Shaping a minibinder against a RelE/ParE family toxin

The binder covers a surface made of neighboring helices and the edge of a sheet, where hydrophobic side chains lie among glutamates. This surface belongs to a bacterial RelE/ParE family toxin from a type II toxin-antitoxin system. All structures and binding effects here are computed, and would need confirming by experiment.

Target sequence: MPIIYKIHLARNAERDIEYIFAYLMRERPSAAAKFIYKLEASPARLNYNPARFPKIRERTTRRHTYRRFLFLSYRLVYRIHRNKVLLLRVFHQAQLLRDLE

Starting binder: QEEKMNEEIFKVMVIVSLKGFLASMKNGKKPSKKSLRDILEFLDAKAKGGGNKAELKVIEFAIEKLDNDSNDEDDLEKLERLVKELE

Predicted starting complex, target first:
């Protein structure tokens, strides 16, 4: 059987999700629903073979490898540690990623 | 061969959605009932399929209050307590 990764959501990613959802509910409620639908589907994309998605393009001085998964106009930034996928941030694709925790 | 559901992400989605509901009710703004109900129904269906009983209880309470246009302070306070218990 293939290795199944456990998904862990970092606190900063939780805050990102909350911020995005609150904005969408206020400004574009149908987009808020779509955001939830696509976010719910995202763990199934990362439970198996999470190294298949591209590394982020931003340069970092950190020692970790950061990867990204795209959904709608957002990217979900994560790294792989042992048998876990650590979801670190969620933000709009146009936003510049300067620092990771 | 059952699909594993990520309970951590599902729990966050439930909490975020319920907090949005509470914020709308507290600010005196009319919520987008259709969009909010669609989201709660989606989460309800997923909770039933995955055995998420704690989340299911709170989701169904929120749907009931939304359907009945219940805005009284006691219901909002109870919903706040239930959401905090999920956290």

The 87-residue binder meets the target mainly through its first two helices. Each trial makes swaps in the incumbent, the best design so far.

Problem 1. What is the likely effect of I to S at position 9 and V to S at position 16?

Solution. A large predicted loss in binding. In the first helix, I9 rests against target I7, P43 and L87, and V16 against target E18 and F21. With serines there, no reliable pose emerges, plausibly because small polar groups cannot replace this hydrophobic packing.

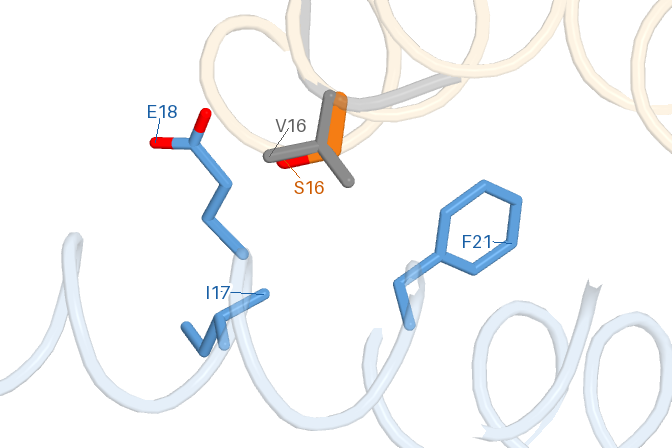
V to S at position 16, overlaid on the earlier pose, with the old side chain gray, the new orange, and target I17, E18 and F21 blue. The close-ups each come from a single predicted structure, whose polar contacts are dashed; only those that persist from model to model count as bonds in the text.

Problem 2. Can V to T at position 16 and F to D at position 42 be regarded as beneficial?

Solution. No, they are predicted to be detrimental. T16 keeps valine's partners. In the second helix, F42 lies across target I36, Y37 and E40, whereas D42 gives up that packing and puts a negative charge beside E40, probably repelling it.

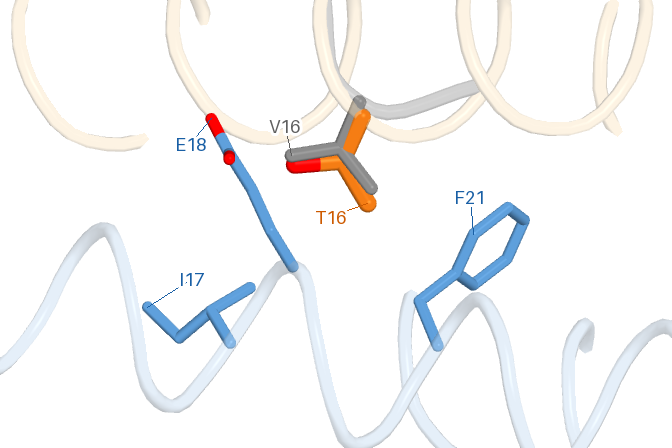
V to T at position 16, with target I17, E18 and F21.

Problem 3. Would F to I at position 42 and L to D at position 43 disrupt binding?

Solution. Yes, predicted binding is severely disrupted, and the binder cannot be placed with confidence. The swaps remove the ring of F42 and put a charge where L43 grazes target I36. Either could be costly on this hydrophobic patch.

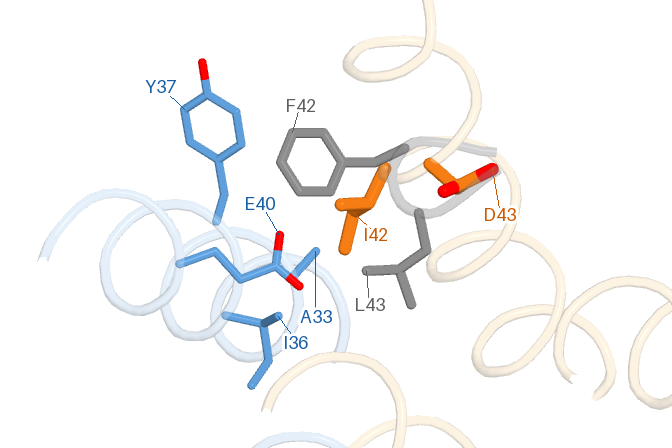
F to I at position 42 and L to D at position 43, with target I36, Y37 and E40.

Problem 4. What should we expect from M to L at position 13 and G to A at position 49?

Solution. A predicted gain, and this variant becomes the incumbent. L13 keeps methionine's contacts with target L39 and E40 but not I36, and binder N6 loses its hydrogen bond to the target I7 backbone. Position 49 makes no lasting contact either way. The contacts do not explain the gain, though leucine's lower flexibility or alanine's preference for helices might.

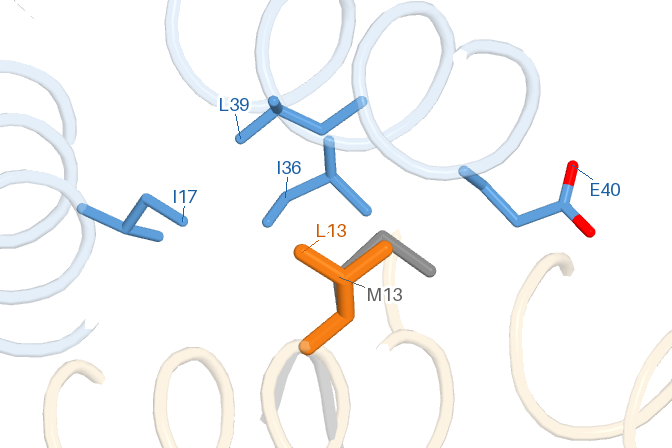
M to L at position 13, with target I36, L39 and E40.

Problem 5. Do M to V at position 5 and G to A at position 20 help engage the target?

Solution. Yes, they are computed to help, and both carry forward into the new incumbent. V5 gives up methionine's faint contact with target K6, I7 and H8. A20 brushes target M25 as well as F21, which glycine already grazes. Elsewhere, binder L13 reaches target I36, while some packing disappears, including binder I9 against target I7. Alanine may steady the first helix, but the swaps' effects cannot be separated.

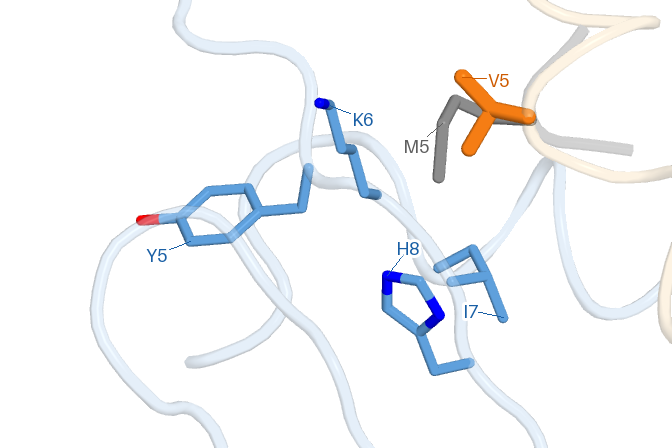
M to V at position 5, with target K6, I7 and H8.

Problem 6. Would V to I at position 16 and S to A at position 35 weaken binding?

Solution. No, modelled binding looks undisturbed, and the incumbent stays. The larger I16 adds target I36 to valine's partners. A35 still touches target P29 but lacks serine's hydrogen bond to its backbone, and binder E8 loses its bond to target H8. Gains and losses may cancel.

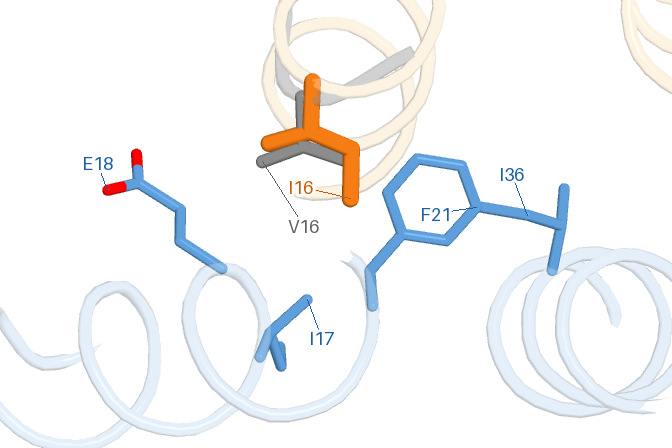
V to I at position 16, with target E18, F21 and I36.

Problem 7. What is the likely result of V to M at position 5 and L to M at position 13?

Solution. A predicted loss. Neither residue at position 5 holds a steady contact, and M13 meets target I36, L39 and E40 just as leucine does. The contacts leave this result unexplained.

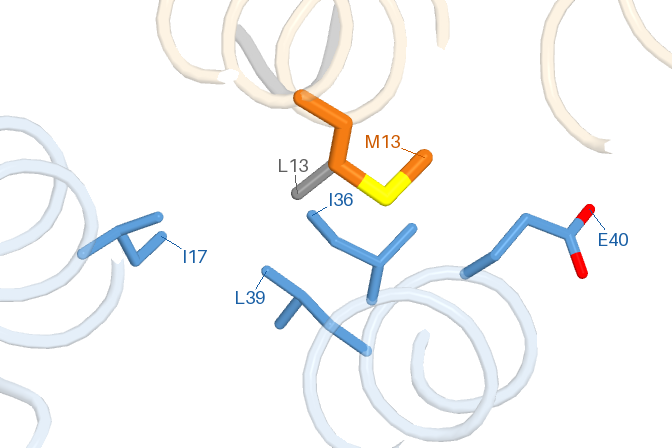
L to M at position 13, with target I36, L39 and E40.

Problem 8. Are F to A at position 10 and V to M at position 12 beneficial?

Solution. No, they are predicted to be highly detrimental. A10 loses a glancing contact with target E40, while M12 keeps valine's partners, target L9, E14 and I17. Nearby, binder E8 loses its hydrogen bond to the target L9 backbone, and binder I9 trades target L87 for I7. The changed bulk may unsettle how the first helix sits.

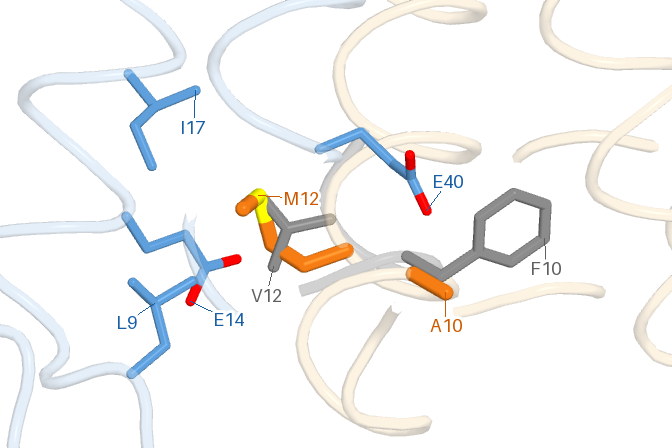
F to A at position 10 and V to M at position 12, with target L9, E14, I17 and E40.

Problem 9. Would L to M at position 13 and L to K at position 82 impair binding?

Solution. Yes, binding is expected to suffer. M13 retains leucine's partners, and position 82, in the fourth helix, has no stable target contact before or after. Together with trials 4 and 7, this suggests a preference for leucine at position 13, although that swap is never tested alone.

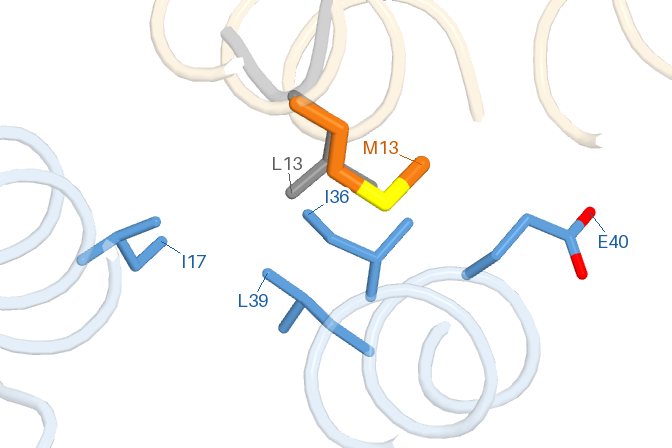
L to M at position 13, with target I17, I36, L39 and E40.

Problem 10. What effect is likely from E to K at position 2 and A to E at position 49?

Solution. No real change is predicted, so the incumbent stays. E2 skims target I4 and N47, K2 skims only N47, and position 49 remains without a steady partner. Both sites seem peripheral enough to tolerate a different charge.

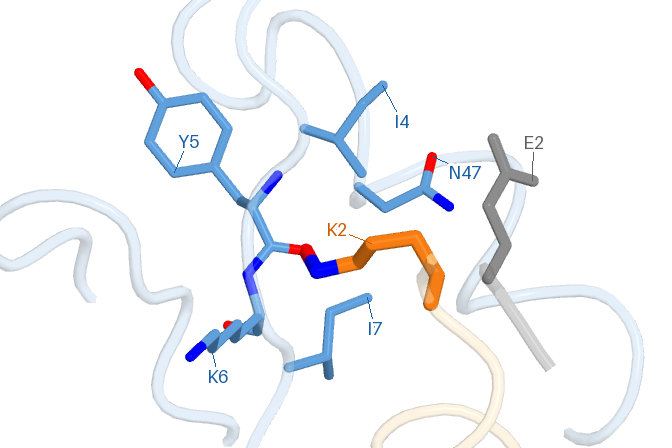
E to K at position 2, with target I4 and N47.

Problem 11. Can V to I at position 12 and F to A at position 42 count as an improvement?

Solution. No, computed binding falls sharply. I12 keeps target L9 and E14 but loses I17. A42 reaches only target Y37, giving up I36 and E40, and binder N6 parts from target P43. Alanine is probably too small to cover the ring's patch, though I12 may share the blame.

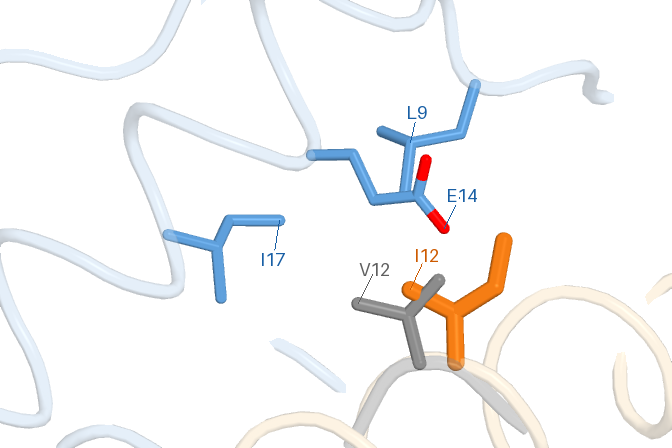
V to I at position 12, with target L9, E14 and I17.

Problem 12. Would V to Y at position 5 and E to Q at position 8 disrupt binding?

Solution. No, predicted binding is about the same, and the incumbent stays. Tyrosine adds packing against target K6. Q8 preserves glutamate's hydrogen bonds to target H8 and the L9 backbone and also leans on L9, suggesting that hydrogen bonding matters more here than charge.

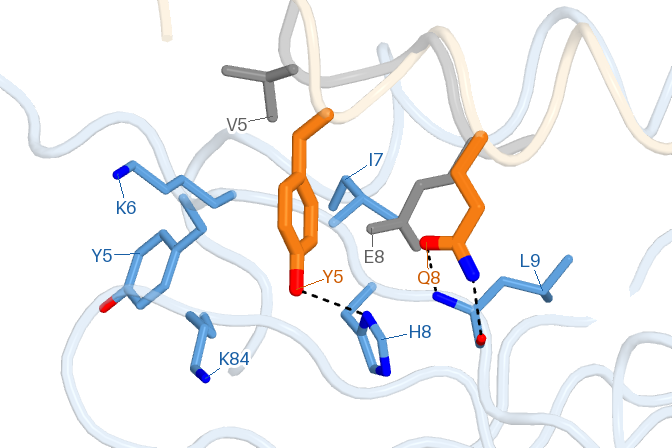
V to Y at position 5 and E to Q at position 8, with target K6, H8 and L9.

Problem 13. What is likely to follow from N to I at position 6 and K to R at position 46?

Solution. A large predicted loss. I6 adds target L9 to asparagine's contact with P43, and R46 keeps lysine's salt bridge to target E40. However, the binder shifts: its E8 loses target H8, its S32 loses target P29, and its I39 trades target I36 for M25. The new side chains may fit locally at the expense of the wider interface.

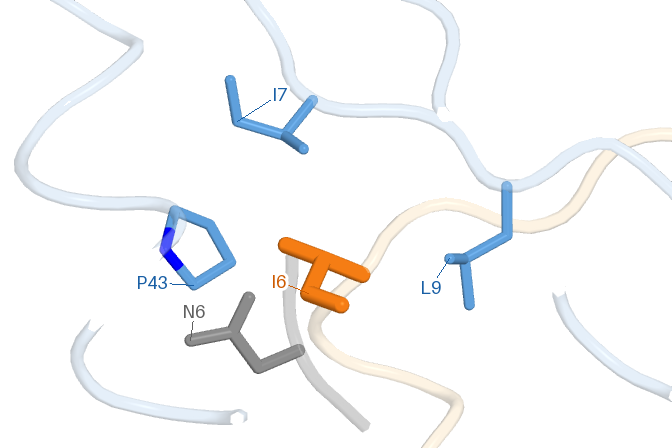
N to I at position 6, with the old binder overlaid on the new pose beside target I7, L9 and P43.

Problem 14. Do V to H at position 12 and L to S at position 36 benefit binding?

Solution. No, they are predicted to harm it. H12 keeps valine's partners and adds a hydrogen bond to the target E14 backbone. However, S36 only grazes target M25, against which leucine packs, and binder E8 comes near the like charge of target E14. These costs may outweigh the new bond.

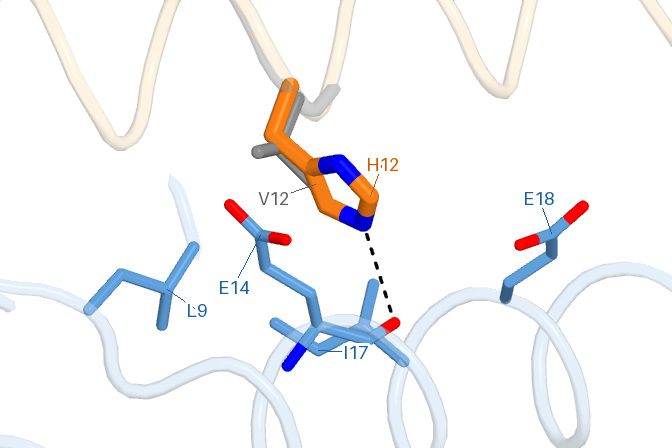
V to H at position 12, with target L9, E14 and I17.

Problem 15. Would N to H at position 6 and S to A at position 35 disturb binding?

Solution. No, modelled binding holds about level, and the incumbent stays. H6 rests on target P43 as asparagine does. A35 again keeps contact with target P29 without the hydrogen bond, which therefore seems dispensable.

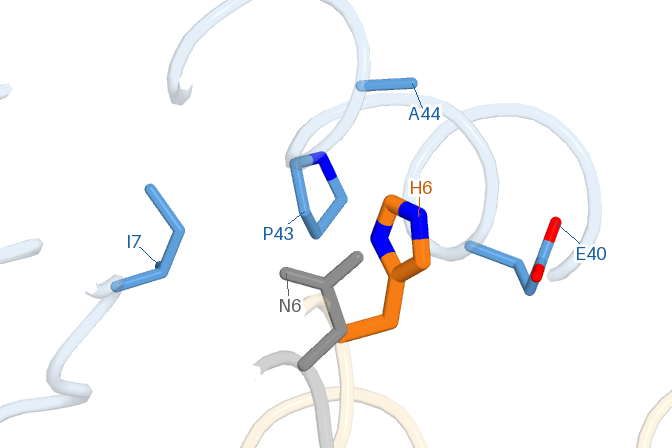
N to H at position 6, with target I7 and P43.

Problem 16. What is the likely effect of E to D at position 8 and S to K at position 17?

Solution. A large predicted loss, with no dependable pose. Aspartate may be too short to make glutamate's hydrogen bonds to the target strand. Lysine may also crowd target F21 and I36, bringing a long, charged chain where serine only lightly touches.

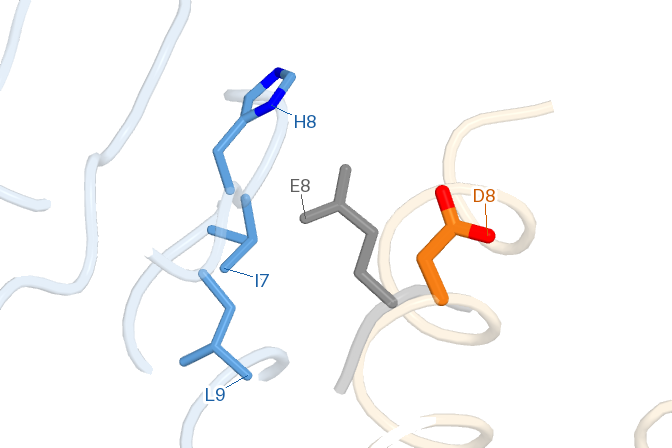
E to D at position 8, with target I7, H8 and L9.

The best design is the incumbent from trial 5, carrying M to V at position 5, M to L at position 13, and G to A at positions 20 and 49. It is predicted to bind far better than the start, with a confidently modelled interface.

Final binder: QEEKVNEEIFKVLVIVSLKAFLASMKNGKKPSKKSLRDILEFLDAKAKAGGNKAELKVIEFAIEKLDNDSNDEDDLEKLERLVKELE

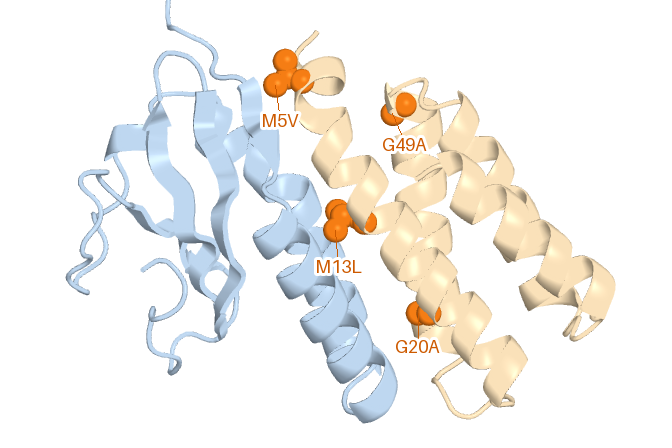
The final complex, with the target pale blue, the binder pale orange, and side chains that differ from the start as orange spheres.

Against this target, the predictions favor a hydrophobic face spread over two binder helices. On the first, medium-sized side chains suit the surface: I9 against target P43 and L87, V12 against target L9, E14 and I17, L13 against target I36, L39 and E40, and valine or isoleucine at position 16 against target E18 and F21. On the second, L36 covers target M25, I39 meets target F21, A33 and I36, and the aromatic F42 spans target I36, Y37 and E40.

Around this face, the favored models have glutamate or glutamine at position 8 to hydrogen bond with the target strand, and binder K19 and K46 forming salt bridges with target E18 and E40, respectively. Because the swaps come in pairs, the warnings are inferences: avoid small or polar replacements in the hydrophobic face, negative charge at positions 42 and 43, extra bulk at positions 12 and 17, and a shorter side chain at position 8.